Designing a minibinder against a Helicobacter CinA domain

How does a small protein hold on to a surface that mixes oily side chains with charged ones? Nonpolar groups gain from burial, while charges resist losing their water unless they find a partner. This is the problem posed by our site on the CinA C-terminal domain-containing protein from Helicobacter. All structures and binding effects here are computed, not measured.

The target sequence: MTNNASKVIIFLNMDIDSARVLCAEMVAKCGICWESKESYARIQGAQEQLDKFEIWVCGFFRQEVILGECIESIAIEKLKARGLTLATAESCTGGLISYRFTRIGGASSVFVGGIIGYANTIKEQILEVSKDSLQDFGAVSEPVVEQMLRGALKKFGADVAIASSGIAGPSGGSSQKPVGSVFIGVQAAGNAPMIEQHFFPTDNLNTLAKHHQPLDYTPATLSYNITAREYIQLEASAKAIEMLIKYLNDK

The starting binder, 92 residues long: SRRRRRRRRRRSSSSDDALSVEDLKELLKLVKKLIKKHPGMSDEELVELIFKEFMKYLRKKGKAGKFSRRSWRRIRRIIRFLVRLFRRALEE

Computed backbone of the complex, before any changes:
């Protein structure tokens, strides 16, 4: 096994497939192993070659590209640079967004805490999500995620919040909101939220999960076969962190 | 029609319809040239002009028939990004 240096790369205004095309020559020249995810890529290679590639990609894409050790460390550094604190309000992700931050040394400088508002009663009682919104729109909805964001900002006195609510399955889906449907939100205090509905299909899970490492800490020998539920949770948590990075970059 | 649907379903990453390095270099030259030649043209008009000229280039090379509708949409997105990127650089 070669030196195995690794980084993640985010393109702010270009889909990852198009970015791969533009990078193809330098990927080949530097011997870069490029693994595309939904919203970012992991790149691997010899340290010297990764450094060469990074110099080129930053020169070509300028402010349209961000690199770091992982998406969590990128988000932490952006929060630190601006003196901002972060809180979470999680439902379907089950605390995974929070865990992804806390596994990084130095996270305590920005991450203050989170709530797993899994049951609707906890969304109401702790996050102050309105009963009417839960009845009218359901927990997996833009209005509920918006209220979860406000609730987290208020409860923790945080500068920024992330919220997630979705259907990780295997049951609970409908034709309008199938299993894999997740609403994800990011909001800075005093600012408009960014809320997106995402769909994380599992139809090709065996192909997608074949070399998928569920978490950076999970030894490759412990689990190669994540469940569809786990896949949705992992992808939603990654998307939430990517959305945070982009939200902070736009502000 | 059914074959086009199956390609989308398989999420084909066929390298046969990928831009070569030489094609990409030509695209970059074309973008820079047409931005300079048409400073008053809107971004979207310029994107369409570049797309048409690049499509002509690919047709001359005998490559146009290899590209799927998905690949043509990707090429258009790349052009839009490059137009935005290089116009911003010129304003600075």
């Amino acid at each position: 096994m070669t030196n195995n240096a690794s980084k993640v790369i985010i393109f702010l205004n270009m889909d990852i497939d198009s970015a791969r095309v533009l990078c193809a020559e330098m990927v080949a020249k530097c011997g870069i192993c490029w693994e595309s995810k939904e919203s970012y890529a992991r790149i691997q290679g010899a340290q010297e070659q990764l450094d060469k590639f990074e110099i080129w990609v930053c020169g070509f894409f300028r402010q349209e590209v961000i690199l770091g050790e992982c998406i969590e460390s990128i988000a932490i550094e952006k929060l630190k640079a601006r003196g901002l604190t972060l809180a979470t309000a999680e439902s379907c992700t089950g605390g995974l967004i929070s865990y992804r931050f806390t596994r990084i040394g130095g996270a305590s400088s920005v991450f203050v805490g989170g709530i797993i508002g899994y049951a609707n009663t906890i969304k109401e009682q702790i996050l102050e999500v309105s009963k009417d919104s839960l009845q009218d729109f359901g927990a997996v909805s833009e209005p509920v995620v918006e209220q979860m964001l406000r609730g987290a900002l208020k409860k923790f006195g945080a500068d920024v919040a992330i919220a997630s609510s979705g259907i990780a399955g295997p049951s609970g889906g409908s034709s309008q909101k199938p299993v894999g449907s997740v609403f994800i939100g990011v909001q800075a205090a005093g600012n408009a939220p960014m809320i997106e509905q995402h769909f994380f299909p599992t139809d090709n899970l065996n192909t997608l999960a074949k070399h998928h490492q569920p978490l950076d800490y999970t030894p490759a020998t412990l689990s190669y076969n994540i469940t569809a539920r786990e896949y949705i949770q992992l992808e939603a948590s990654a998307k939430a962190i990517e959305m945070l990075i982009k939200y902070l970059n736009d502000k | 029609s059914r074959r086009r649907r199956r390609r989308r379903r398989r999420r084909s990453s066929s390298s046969d319809d990928a831009l070569s390095v030489e094609d990409l270099k030509e695209l970059l030259k074309l973008v820079k040239k047409l931005i300079k030649k048409h400073p008053g043209m809107s971004d979207e008009e310029l994107v369409e002009l570049i797309f048409k000229e690049f499509m002509k280039y690919l047709r001359k090379k005998g490559k146009a028939g290899k590209f799927s509708r998905r690949s043509w949409r990707r090429i258009r997105r790349i052009i839009r990004f490059l137009v935005r990127l290089f116009r911003r650089a010129l304003e600075e």

The target offers nonpolar Met14, Val21, Leu22, Phe60 and Phe61 alongside acidic Asp15, Asp17, Glu25 and Glu64. The binder meets them with its second and fourth helices. Every change is made in the binder, and each candidate is compared with the template, the best design so far.

What happens if we change Arg11 to His, Ile78 to Glu and Leu85 to Val? Prediction: binding is reduced, and no reliable pose emerges. Ile78 rests on the target's Ser18, Val21 and Leu22, where a carboxylate would probably be costly to bury. Arg11 and Leu85 make little contact, though their changes may also contribute.

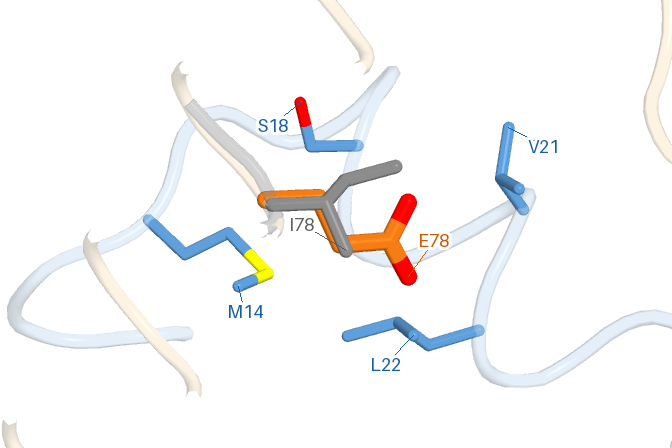
Ile78 to Glu, laid onto the template's pose near target Met14, Ser18, Val21 and Leu22, with the old side chain gray, the new one orange and target residues blue. These views use one predicted model apiece and draw its polar contacts as dashes; the text goes by what most predictions agree on, which may be fewer bonds.

How about Phe81 to Leu with Leu82 to Asn? Prediction: the candidate binds more weakly, with no dependable placement. Phe81 covers the target's Met14, Leu22, Phe61 and Glu64, while Leu82 meets its Phe60. A polar amide seems a poor partner for that ring, but the two changes cannot be separated.

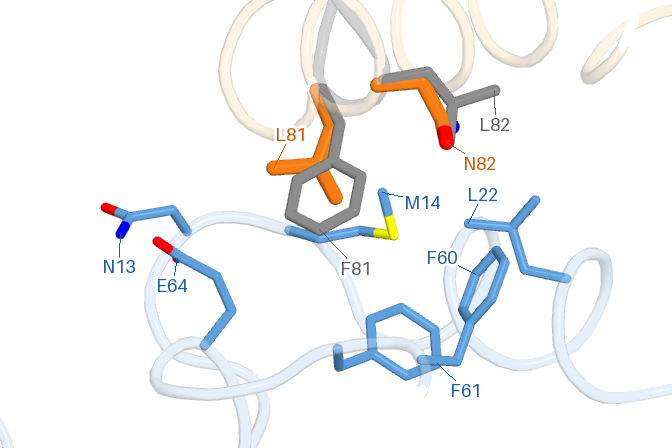
Phe81 to Leu and Leu82 to Asn, laid onto the template's pose near target Met14, Leu22, Phe60 and Phe61.

What does Arg74 to His do alone? Prediction: it is deleterious, leaving the pose uncertain. Arg74 lies against the target's Asp17 and Ser18 and forms a salt bridge with Asp17. Histidine's short, rigid ring may fit that surface poorly.

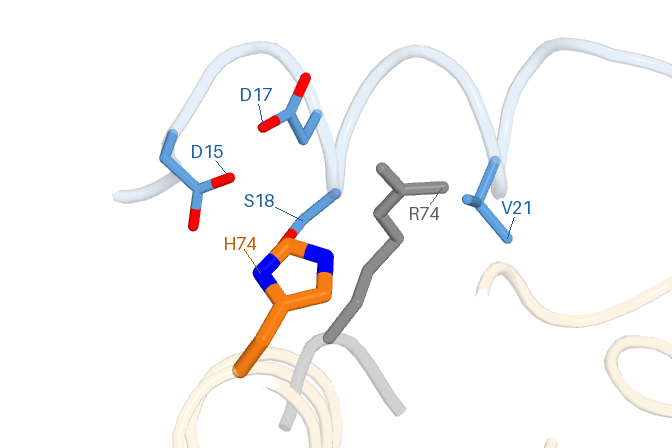
Arg74 to His beside target Asp15, Asp17, Ser18 and Val21.

What follows from Leu24 to Met and Leu82 to Gln? Prediction: binding is weaker, and the binder finds no clear position. Leu24 touches the target's Leu22, and methionine stays nonpolar, so suspicion falls more on the amide replacing Leu82 beside target Phe60.

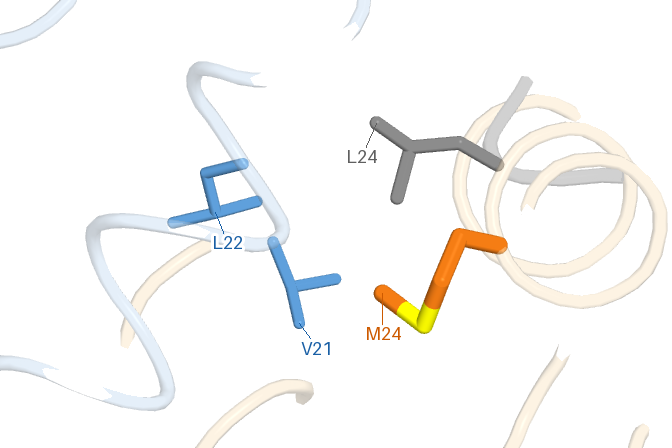
Leu24 to Met near target Val21 and Leu22.

Suppose we combine Leu24 to Gln, Arg74 to Lys and Arg77 to Asn? Prediction: the calculation disfavors this and settles on no pose. Lysine keeps its charge, but asparagine cannot reproduce Arg77's salt bridge to target Asp15, and glutamine brings polarity toward target Leu22. Any of the three could matter.

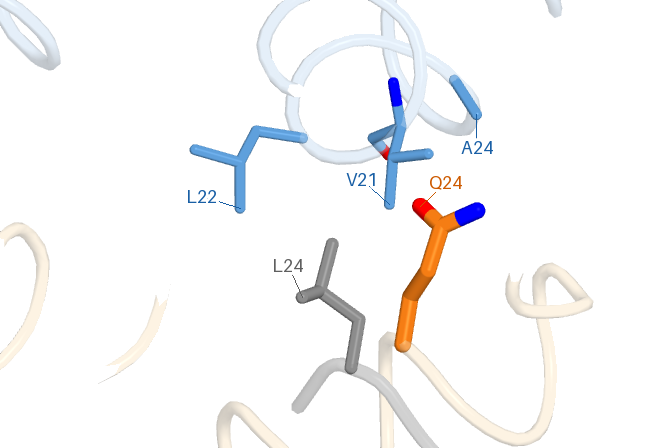
Leu24 to Gln near target Val21, Leu22 and Ala24.

And Arg11 to His, Arg74 to Gly and Arg88 to Asn? Prediction: binding is reduced, without a trustworthy pose. Glycine leaves no side chain to cover the target's Asp17 and Ser18 and may loosen the helix. Asparagine also lacks the charge with which Arg88 pairs with target Glu64.

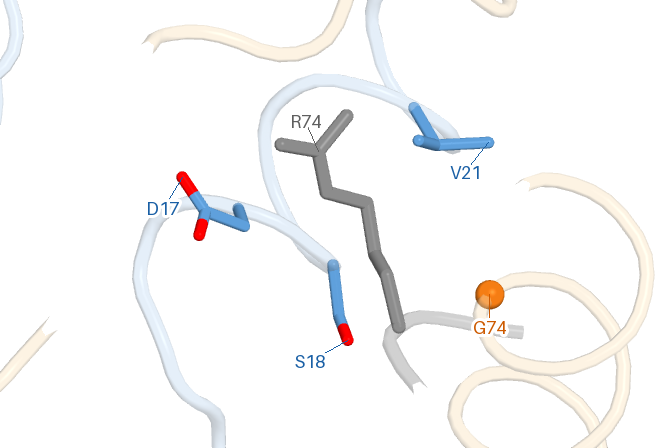
Arg74 to Gly beside target Asp17, Ser18 and Val21.

How do Leu28 to Thr and Ile78 to Leu fare? Prediction: the pair is deleterious, and the placement is unresolved. Threonine offers target Phe60 less nonpolar surface than Leu28 does. Leucine matches Ile78 in size but branches differently, which could disturb the fit against target Val21 and Leu22.

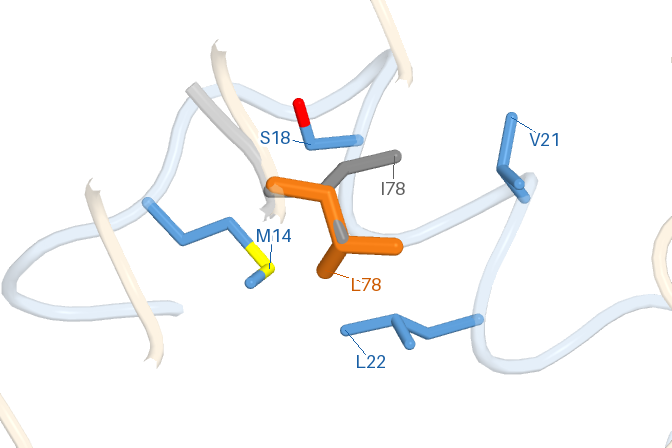
Ile78 to Leu among target Met14, Ser18, Val21 and Leu22.

What about Phe81 to Leu with Arg88 to Leu? Prediction: the candidate binds more weakly and has no convincing pose. Both original residues reach target Glu64. Losing Arg88's salt bridge is a plausible cause, although leucine's shape at 81 remains untested on its own.

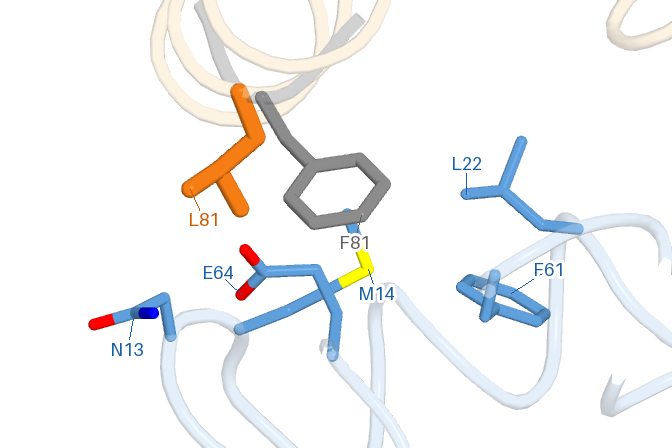
Phe81 to Leu, laid onto the template's pose near target Met14, Leu22, Phe61 and Glu64.

What comes of Asp16 to Ile? Prediction: binding is improved, and this becomes the template. Asp16 has no lasting contact, whereas isoleucine, in the first helix, settles against target Val21, apparently extending the nonpolar interface. Binder Leu24 now meets that valine too, and Arg74 gains a salt bridge to target Asp15 and a hydrogen bond to target Ser18.

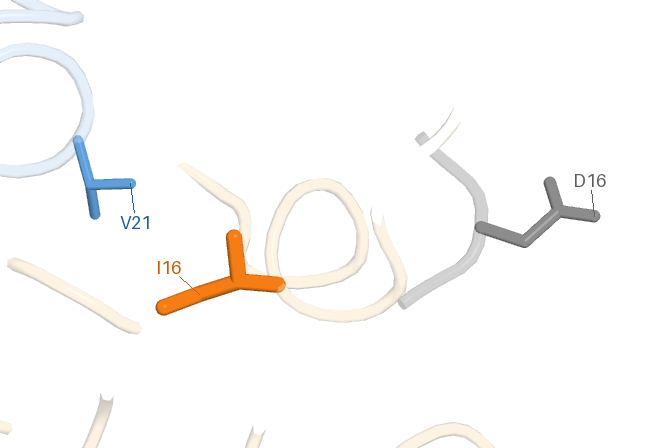
Asp16 to Ile beside target Val21, with the old binder laid onto the new pose.

Where do Ser13 to Glu and the binder's Val21 to Pro take us? Prediction: the calculation favors them, and both are kept. Position 13 stays out of steady contact, and proline only grazes target Glu25, against which valine was packed. These contacts do not explain the gain.

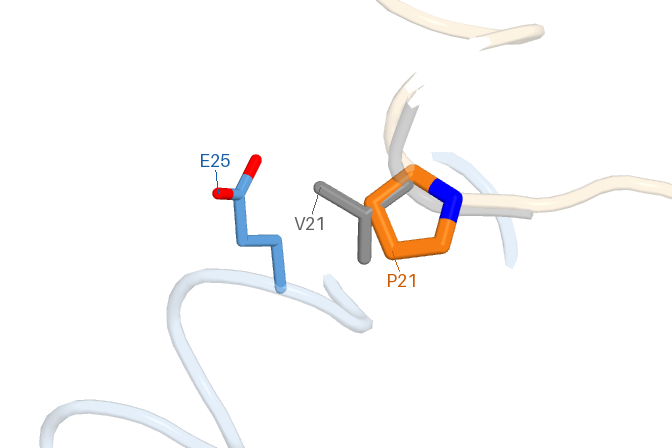
Binder Val21 to Pro near target Glu25.

What if we change Arg3 to Ser and Arg74 to Leu? Prediction: binding is stronger, and both enter the template. Leucine still lies against the target's Asp17 and Ser18 without the salt bridge, so fit may count for more than charge here. Binder Phe86 loses touch with target Phe60. Position 3 has no steady contact, but its share of the gain is unknown.

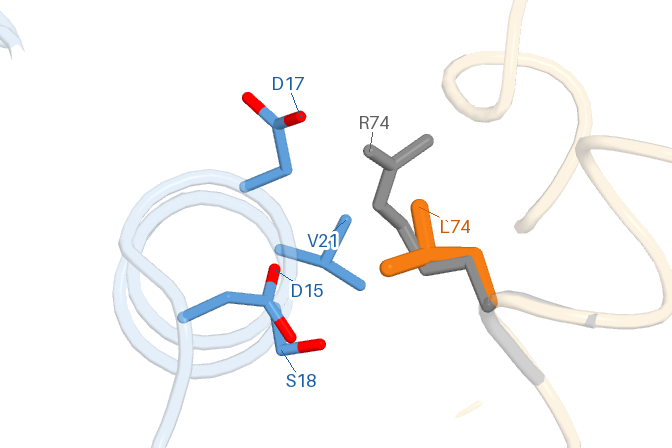
Arg74 to Leu beside target Asp15, Asp17, Ser18 and Val21.

How does the site take Phe81 to Val, Ala89 to Ile and Glu92 to Arg? Prediction: the candidate binds more tightly, so all three carry forward. Valine keeps the target's Met14 and Leu22 but gives up Phe61 and Glu64. Isoleucine leans on target Arg62, which alanine scarcely reached, while binder Leu85 and Phe86 gain contact with target Glu64 and Phe60, respectively. This repacking may outweigh the cost at 92, where a salt bridge to Arg62 becomes a meeting of like charges.

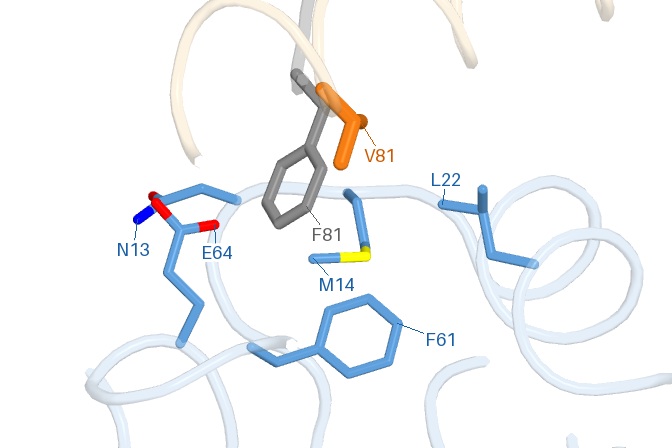
Phe81 to Val near target Asn13, Met14, Leu22, Phe61 and Glu64.

What is the effect of Ile78 to Trp and Leu82 to Trp? Prediction: binding is greatly reduced. The pose shifts, probably to accommodate the bulky rings. Trp78 loses target Leu22, and Trp82 leaves target Phe60, touching Val21 and Leu22 and hydrogen bonding to Ser18. Binder Leu85 picks up target Met14, but Leu74 lifts off the target and Arg77's salt bridge breaks.

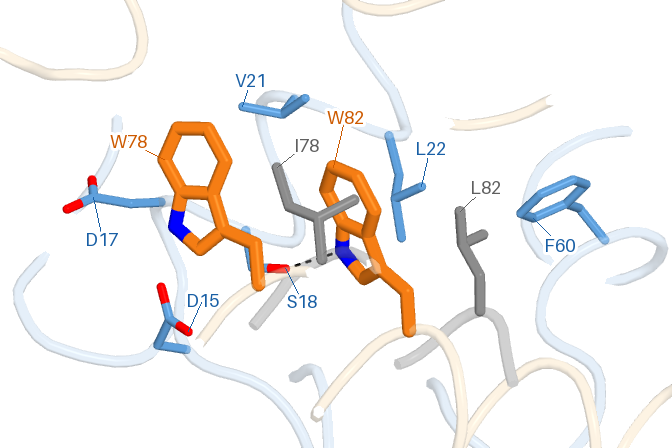
Ile78 to Trp and Leu82 to Trp near target Ser18, Val21, Leu22 and Phe60.

And Leu85 to Phe by itself? Prediction: it is deleterious. In the template, leucine sits against the target's Phe60, Phe61 and Glu64. Phenylalanine misses Phe60, and binder Val81 loses target Leu22, suggesting that the larger ring disrupts its neighbor's fit.

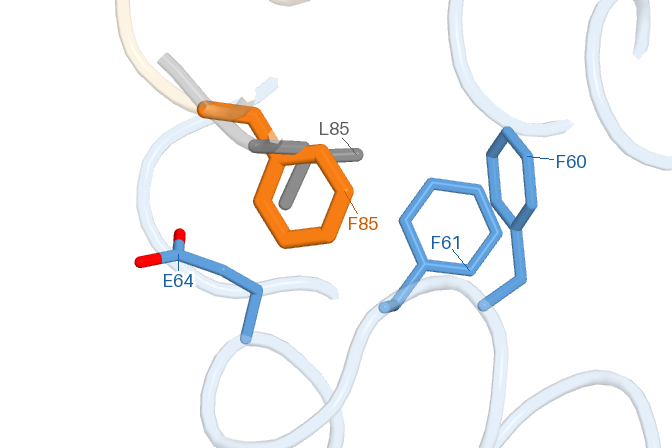
Leu85 to Phe beside target Phe60, Phe61 and Glu64.

What do Pro21 to Ala and Leu24 to Lys bring? Prediction: binding is essentially unchanged, and the template stays. Alanine rests on target Glu25, as proline now does. Lysine preserves leucine's contact with target Val21, hydrogen bonds to its backbone and pairs with Glu25. The cost of shedding water may cancel those additions.

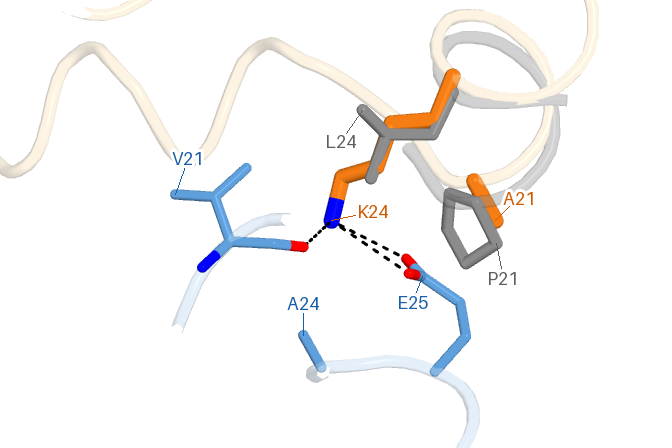
Leu24 to Lys and Pro21 to Ala near target Val21, Ala24 and Glu25.

What about Pro21 to Leu, Arg77 to Tyr and Leu82 to Asn? Prediction: the calculation strongly disfavors them and yields no credible pose. Tyrosine cannot replace the salt bridge to target Asp15, and asparagine is ill suited to target Leu22 and Phe60. The role of leucine near target Glu25 is unclear.

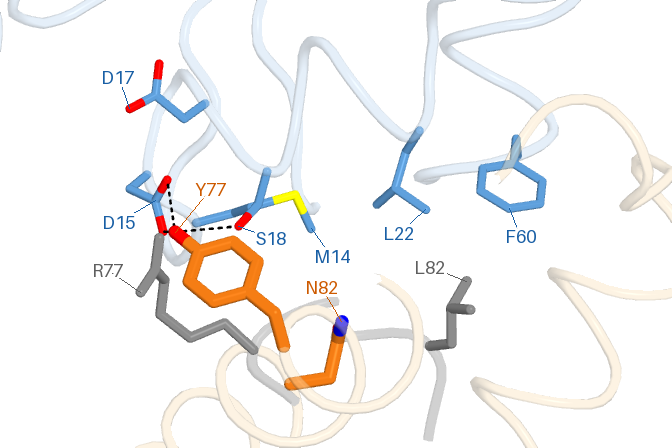
Arg77 to Tyr and Leu82 to Asn near target Asp15, Leu22 and Phe60.

The best design carries Arg3 to Ser, Ser13 to Glu, Asp16 to Ile, Val21 to Pro, Arg74 to Leu, Phe81 to Val, Ala89 to Ile and Glu92 to Arg. Its interface is confidently modelled, and its predicted binding is far stronger than the starting binder's.

Its sequence: SRSRRRRRRRRSESSIDALSPEDLKELLKLVKKLIKKHPGMSDEELVELIFKEFMKYLRKKGKAGKFSRRSWRLIRRIIRVLVRLFRRILER

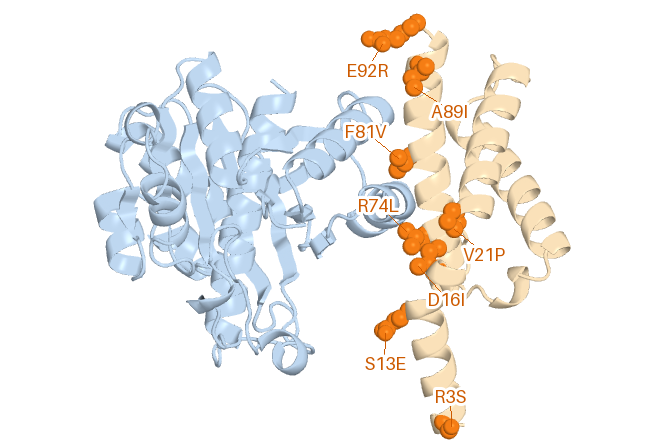
The final complex, with the target pale blue, the binder pale orange and side chains that differ from the start as orange spheres.

So what does this target want? The predictions favor a nonpolar core of modestly sized side chains: binder Ile78, Val81, Leu82 and Leu85 across the target's Met14, Val21, Leu22, Phe60 and Phe61, supported by Leu24, Leu28 and Phe86. At the margins, they favor designs with Leu74 over target Asp17 and Ser18, and Ile89 against target Arg62. Isoleucine at 16 helps on its own, although its contact is not evident in the final model.

Around this core, the favored design sets positive side chains against the target's acids: Lys25 with Glu25, Arg77 with Asp15, and Arg84 and Arg88 with Glu64. An added salt bridge does not guarantee a gain, however. The predictions argue against histidine at 74 and phenylalanine at 85. On the weaker evidence of combined changes, they also discourage polar or very bulky residues at 78 and 82, and removing the charge at 77 or 88.